Designing a nanobody against Escherichia coli YhbQ

How does a binder grip a surface where oily side chains, charged glutamates and polar backbone lie side by side? It has to cover the hydrophobic groups while compensating any polar group it strips of water. The UPF0213 protein YhbQ, from Escherichia coli O139:H28, poses this problem at a site built from helices, strands and a loop.

Target sequence: MTPWFLYLIRTADNKLYTGITTDVERRYQQHQSGKGAKALRGKGELTLAFSAPVGDRSLALRAEYRVKQLTKRQKERLVAESAGFAELLSSLQTPEIKSD

Starting nanobody: QVQLVESGGGLVQAGGSLRLSCAASGLTFKIYTMAWFRRAPGKEREFVAAISPSGDTTYYADSVKGRFTISRDHAKNTVSLQMNSLRPEDTAVYYCAASIIQPSTAIRRPEYYKYWGQGTRVTVSA

Backbone model:
Amino acid sequence: MTPWFLYLIRTADNKLYTGITTDVERRYQQHQSGKGAKALRGKGELTLAFSAPVGDRSLALRAEYRVKQLTKRQKERLVAESAGFAELLSSLQTPEIKSD
Amino acid sequence: QVQLVESGGGLVQAGGSLRLSCAASGLTFKIYTMAWFRRAPGKEREFVAAISPSGDTTYYADSVKGRFTISRDHAKNTVSLQMNSLRPEDTAVYYCAASIIQPSTAIRRPEYYKYWGQGTRVTVSA
Repeated sequence: MTPWFLYLIRTADNKLYTGITTDVERRYQQHQSGKGAKALRGKGELTLAFSAPVGDRSLALRAEYRVKQLTKRQKERLVAESAGFAELLSSLQTPEIKSD
Repeated sequence: QVQLVESGGGLVQAGGSLRLSCAASGLTFKIYTMAWFRRAPGKEREFVAAISPSGDTTYYADSVKGRFTISRDHAKNTVSLQMNSLRPEDTAVYYCAASIIQPSTAIRRPEYYKYWGQGTRVTVSA
């Protein structure tokens, strides 16, 4: 089963756009060609600043919503420190029950 | 079909220099993290260097810092490794690798790279 990914695209004016997809390369090409999100149209050259697997669609949607609420500084921290995203994913799931 | 093809390997004396190149095709090059790994005889693959998709951030193994420089050329879809002050312990097969996954700590781990070249041999004589 192909996992959903969360990604951040950086625009030429240094803003970070949050999205999810099962195919990061195809989605990036759609954004760059103007066939993707309206927010990314006319924003110049796009780069992929972050990409990480999430899991199923439900978790990916929750991760996307949570990341979209982050400040620019908090998103930059995710780009720089991958452990932060793993912690974010952990906080979105049910509490861990330790097995014997 | 994705292909990574290394070139530039050879025999060089200690203290010498070599420049490795990796030509990438079949992928959207500019969104991939590119890396070099190496494998010495009888050893596991070890991380050498990586470069972010934009080229703004580079990463090096401690053993090569100050001697090796990774770079990429988006127009030619190539990644290069300039190796200076070579030592006999740098002798290895050098592999080019590519990943679309970009957590900074994963850059050094070979299991996060989906695509690999066949390698180019570098031999550094005493």

Residues are numbered sequentially along each chain, without an antibody scheme. All structures and binding effects here are computed rather than measured, and may be mistaken. Each step swaps residues in the binder and is compared with the baseline, the best design so far.

1. The binder's I100, in CDR3, rests against target V24, E25 and L48. In which direction does I100→V push predicted binding? Result: Downward. The variant cannot be placed reliably on the target. Valine is one carbon smaller, so it probably fills this patch less well.

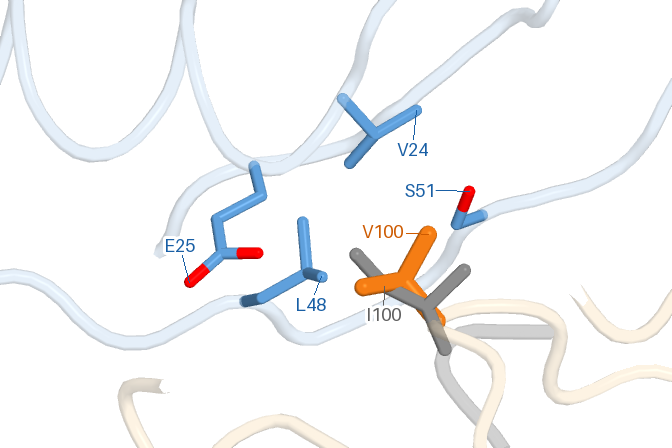
I100→V beside target V24, E25, L48 and S51, with the old side chain gray, the new one orange and target residues blue. Each close-up shows one of several predicted models, with close polar atoms joined by dashes; the text follows the consensus of the predictions, so the two can differ.

2. In CDR1, K30 forms a salt bridge with target E45 and both touches and hydrogen-bonds to target Y28. In CDR3, P103 leans on target S82. True or false: K30→S/P103→S makes a weaker binder? Result: True, it is predicted to weaken. No dependable binding arrangement emerges. Losing either lysine's charge and reach or proline's rigidity could be responsible.

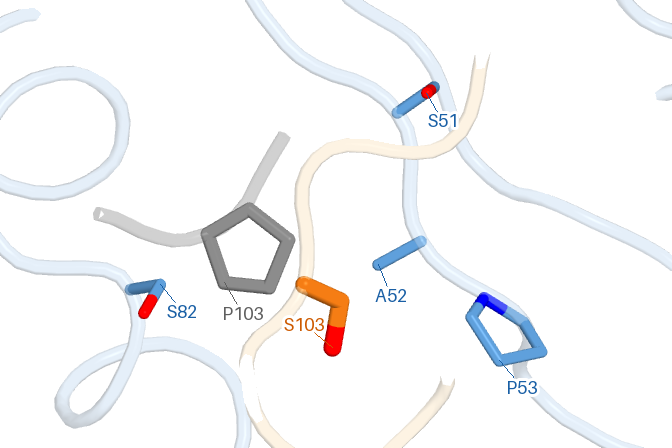
P103→S near target S51, A52, P53 and S82.

3. T105 in CDR3 hydrogen-bonds to target S82. Say we make T105→G: gain, loss, or no real change in predicted binding? Result: No real change, and the baseline stays. Glycine bonds to target S82 through its backbone, suggesting that the threonine side chain is dispensable.

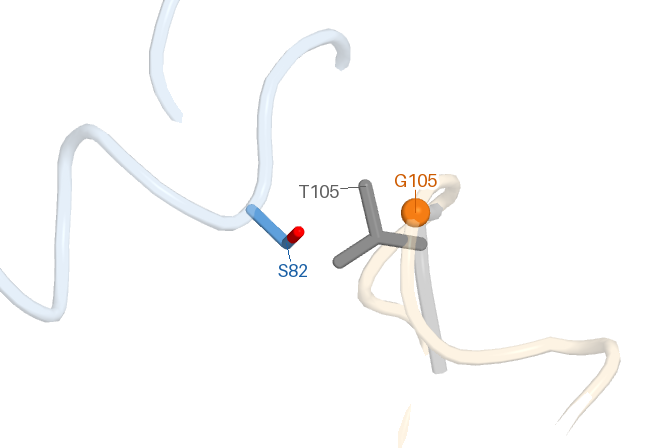
T105→G beside target S82.

4. Return to I100 and its contacts with target V24, E25 and L48. Does modelled binding rise after I100→E? Result: No, it falls steeply. The binder's position becomes uncertain. A carboxylate is probably costly here, beside hydrophobic side chains and the target's negatively charged E25.

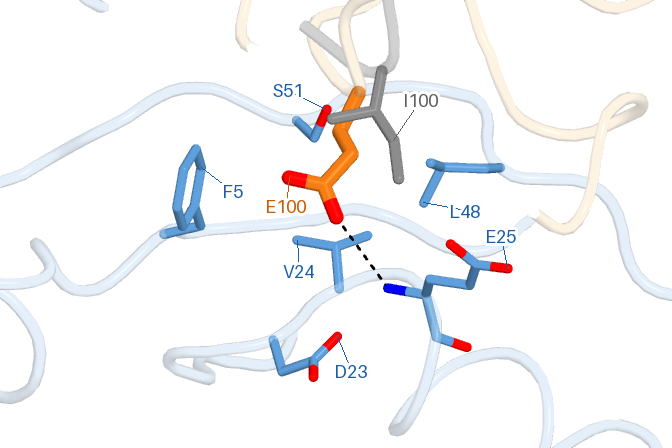
I100→E among target F5, D23, V24, E25, L48 and S51.

5. K30 engages target Y28 and E45, while its CDR1 neighbour I31 nestles against target E25, Y28 and L48. Is the predicted effect of K30→A/I31→L on affinity positive, negative, or null? Result: Negative. The modelled complex is too uncertain to read. Alanine cannot form the salt bridge and leucine branches differently from isoleucine, so either swap may contribute.

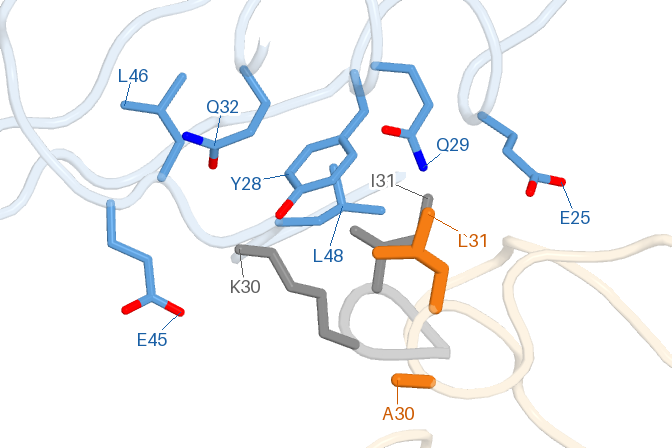
K30→A/I31→L with target E25, Y28, E45 and L48 among the surrounding residues.

6. Consider again T105 and its hydrogen bond to target S82. Can you tell whether T105→S damages the interface? Result: No, binding is expected to hold, though the swap is not kept. Serine only grazes target S82, so that bond seems to matter little.

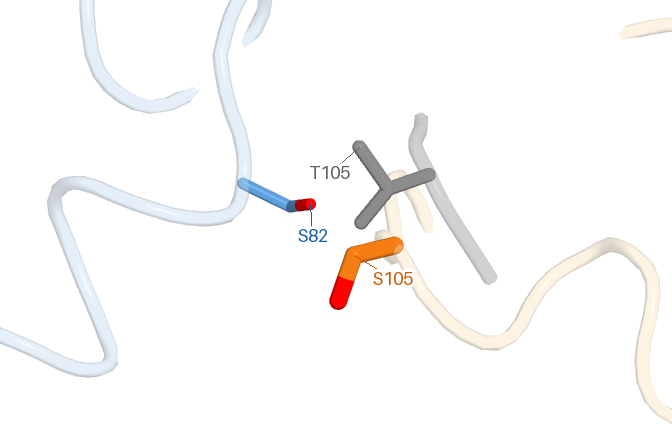
T105→S beside target S82.

7. Y32 in CDR1 lies against target E25 and hydrogen-bonds to it, while T105 bonds to target S82. In which direction does Y32→L/T105→Q push computed binding? Result: Sharply downward. No trustworthy placement is found. Leucine has no hydroxyl to offer the glutamate, but the longer glutamine could also interfere.

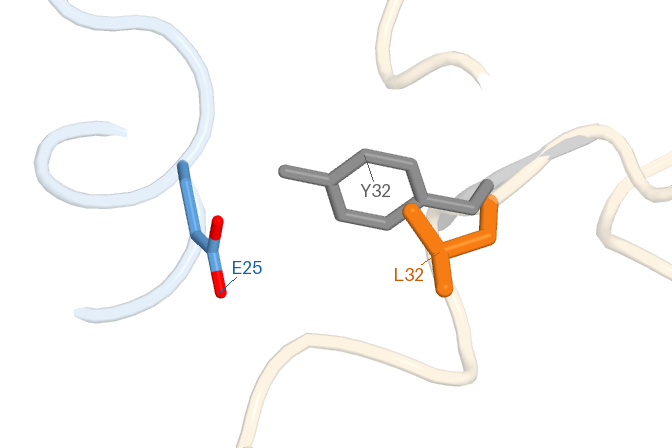
Y32→L near target E25, with the variant laid onto the earlier design's pose.

8. I31 contacts target E25, Y28 and L48, and T105 reaches target S82. True or false: I31→N/T105→E weakens binding? Result: True, predicted binding becomes much weaker. The new contacts cannot be established. A polar amide on a largely hydrophobic patch is one plausible cause, and the added charge is another.

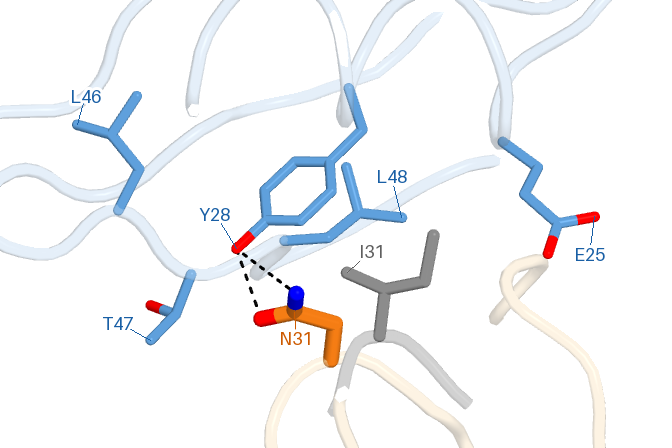
I31→N among target E25, Y28, L46, T47 and L48.

9. Q102 in CDR3 touches target L48 and pairs backbone to backbone with target S51, while T105 bonds to target S82. Say we introduce Q102→T/T105→G: gain, loss, or no real change? Result: A large predicted gain, and this becomes the baseline. T102 keeps the pairing, adds a hydrogen bond to the backbone of target S51, and sits against target F50 and S51. G105 merely brushes target S82. Nearby, I100 trades target E25 for target F5, which I101 releases. Since T105→G alone changes little, T102 probably supplies the gain: its β-branched side chain suits an extended backbone and holds a hydroxyl near the target's strand.

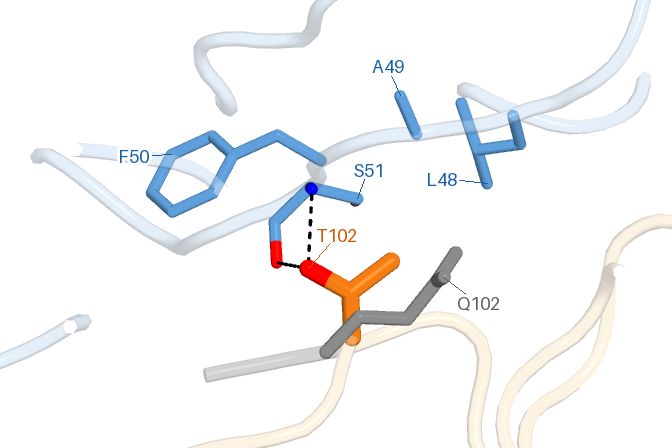
Q102→T along target L48, A49, F50 and S51.

10. I31 meets target E25, Y28 and L48, and T102 now engages target F50 and S51. Does predicted binding rise after I31→V/T102→S? Result: No, it falls. V31 loses target E25, while S102 retains threonine's contacts and K30 gains packing against target Y28. Each swap removes a methyl group, so a looser fit at either position could explain the loss.

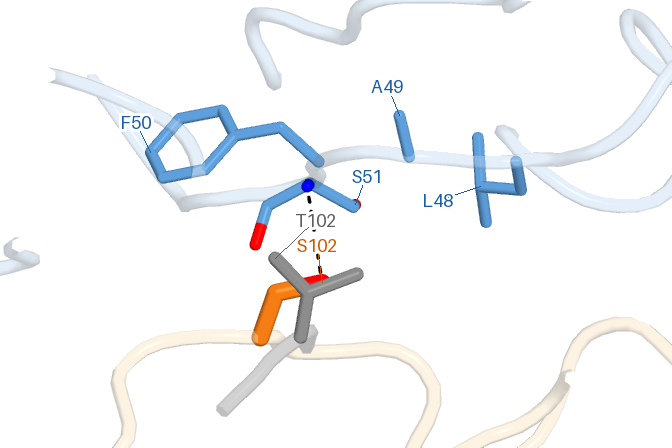
T102→S along target L48, A49, F50 and S51.

11. T28 in CDR1 hydrogen-bonds to target E25 and Q29 and lies against target E25 and Y28. The binder's Y32 also bonds to that glutamate. Is the effect of T28→N/Y32→W on computed affinity positive, negative, or null? Result: Negative. N28 only skims those partners, and W32 touches target E25 without bonding to it. The missing hydrogen bonds to this helix are the likely cost.

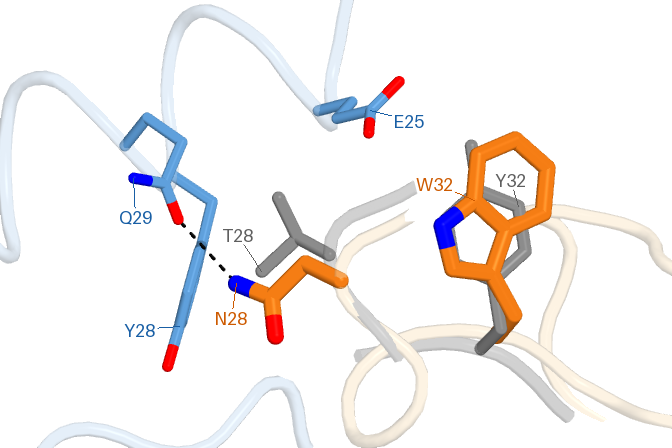
T28→N/Y32→W facing target E25, Y28 and Q29.

12. In this baseline, I100 covers target F5, V24 and L48, and its backbone bonds to target S51. Would you say I100→V damages this interface? Result: Yes, binding is predicted to suffer. V100 keeps target V24 and the backbone bond but loses target F5 and L48, and T102 loses its packing against target S51. New contacts from the binder's K30, I101 and P103 apparently cannot make up for the shorter side chain.

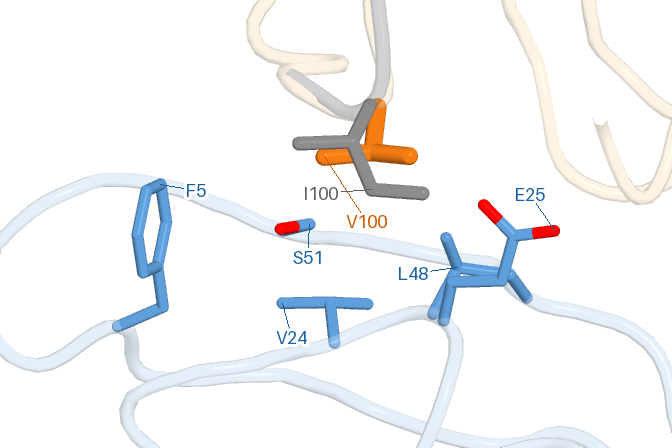
I100→V among target F5, V24, E25, L48 and S51.

13. I100 has those same partners, while P103 scarcely reaches target S82. In which direction does I100→V/P103→L push modelled binding? Result: Nowhere; it stays about level, and the baseline stands. V100 again loses target F5 and L48, but L103 spreads across target F50, A52, S82 and F85, and the binder's S104 bonds to target S82. Because I100→V alone is a predicted loss, leucine appears to compensate.

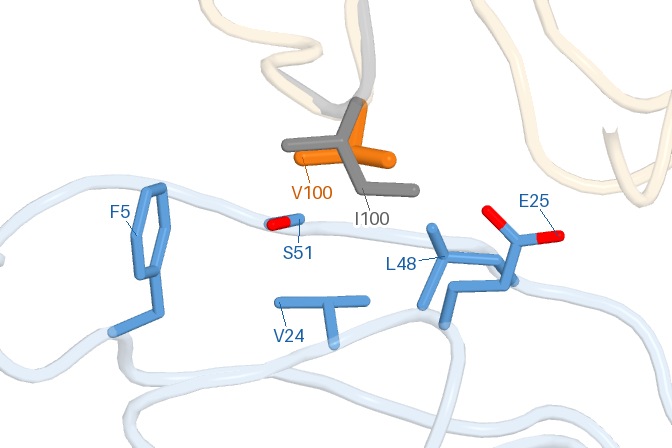
I100→V with target F5, V24, E25, L48 and S51.

14. S99 in CDR3 makes no lasting contact with the target. True or false: S99→T makes a weaker binder? Result: False, it is predicted to bind more strongly and becomes the baseline. T99 has no steady partner on the target either, so direct contact does not explain this. I101 regains target F5 and P103 settles against target F50 and A52, while T102 loses packing against target S51. Threonine may help by shaping the loop.

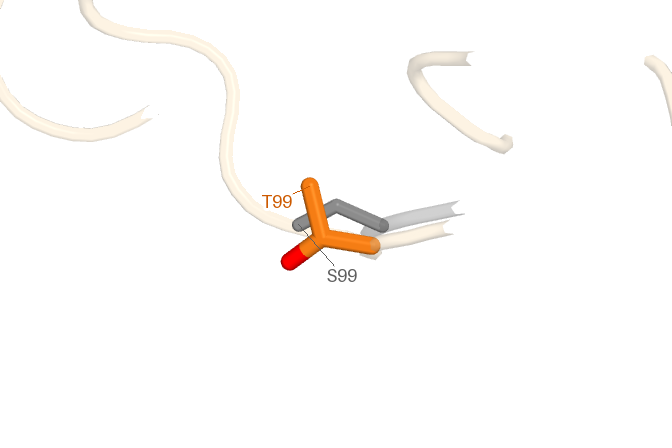
S99→T, with no target residue close enough to be drawn.

15. L27 in CDR1 just brushes target E25, while T28 bonds to target E25 and Q29 and touches target Y28. Say we make L27→I/T28→H: gain, loss, or no real change? Result: A large predicted loss. I27 remains peripheral. H28 keeps the packing and the backbone bond but loses threonine's side-chain hydrogen bonds, and the binder's S104 loses its bond to target S82. The missing hydroxyl is a plausible cause, though neither swap is tested alone.

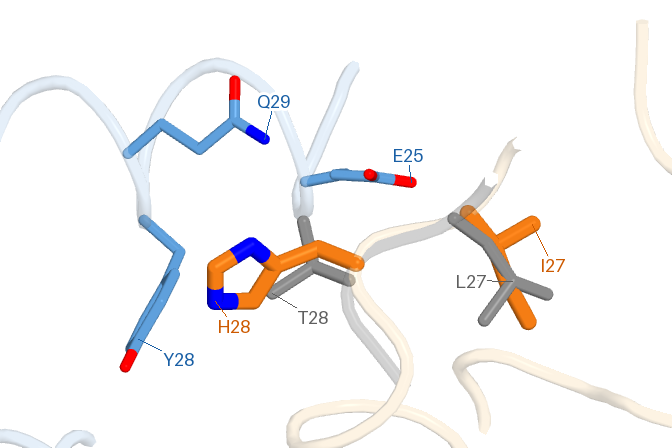
L27→I/T28→H facing target E25, Y28 and Q29.

16. T102 rests on target F50 and bonds to the backbone of target S51. Does computed binding rise after T102→N? Result: No, it drops sharply. N102 retains these contacts and even adds a bond to the backbone of target A49. However, I100 shifts from target F5 to target E25, and P103 leaves target F50. The extra bond seems to come at the expense of neighbouring hydrophobic packing.

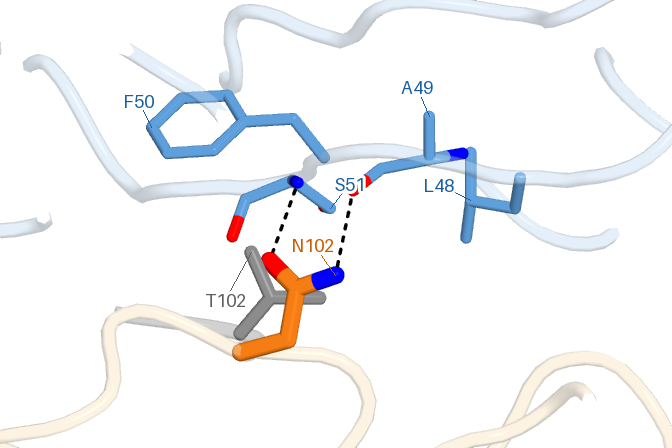
T102→N along target L48, A49, F50 and S51.

17. With T102 still engaging target F50 and S51, is the predicted effect of T102→E on affinity positive, negative, or null? Result: Strongly negative. No convincing complex is obtained. A long, charged side chain probably fits poorly where threonine tucks against the strand.

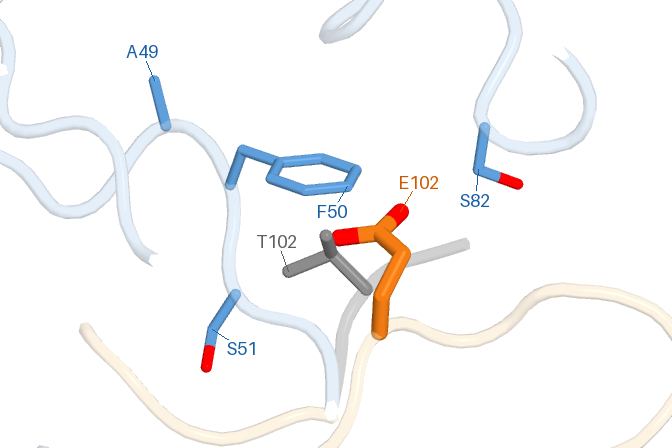
T102→E near target A49, F50, S51 and S82.

The best design overall comes from step 14 and carries S99→T/Q102→T/T105→G. It is predicted to bind far better than the starting nanobody, and its interface is modelled with confidence.

Final sequence: QVQLVESGGGLVQAGGSLRLSCAASGLTFKIYTMAWFRRAPGKEREFVAAISPSGDTTYYADSVKGRFTISRDHAKNTVSLQMNSLRPEDTAVYYCAATIITPSGAIRRPEYYKYWGQGTRVTVSA

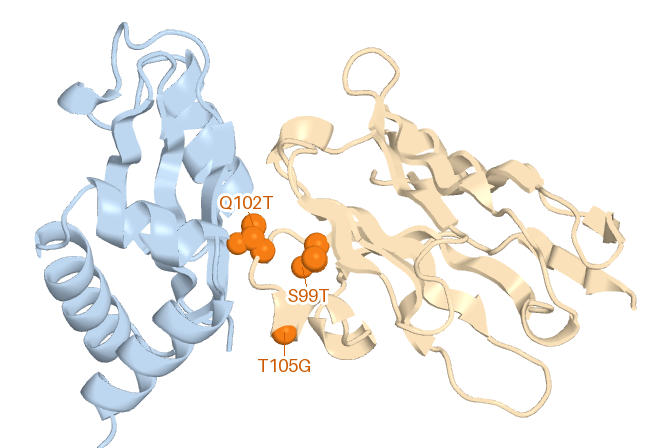
The whole final complex, with the target pale blue, the binder pale orange and the side chains that differ from the start as orange spheres.

What, then, does this target want? Along its helix, the predictions favor hydroxyl-bearing T28 and Y32 in the binder as partners for target E25, with T28 also reaching target Q29. They favor keeping hydrophobic I31 against target Y28 and L48, and positively charged K30 beside target E45. These CDR1 preferences all rest on paired swaps, so each is tentative.

In CDR3, the predictions favor a full-sized isoleucine at 100 over target F5, V24 and L48, and a compact threonine at 102 paired with the strand at target S51. The binder's I101 and P103 extend the hydrophobic contact, and T99 seems to help indirectly. Leucine at 103 looks promising but is untested alone, while position 105 tolerates glycine or serine. The predictions argue against glutamate at 100 or 102, shortening I100, replacing T102 with an amide, and giving up CDR1's hydrogen bonds to the helix.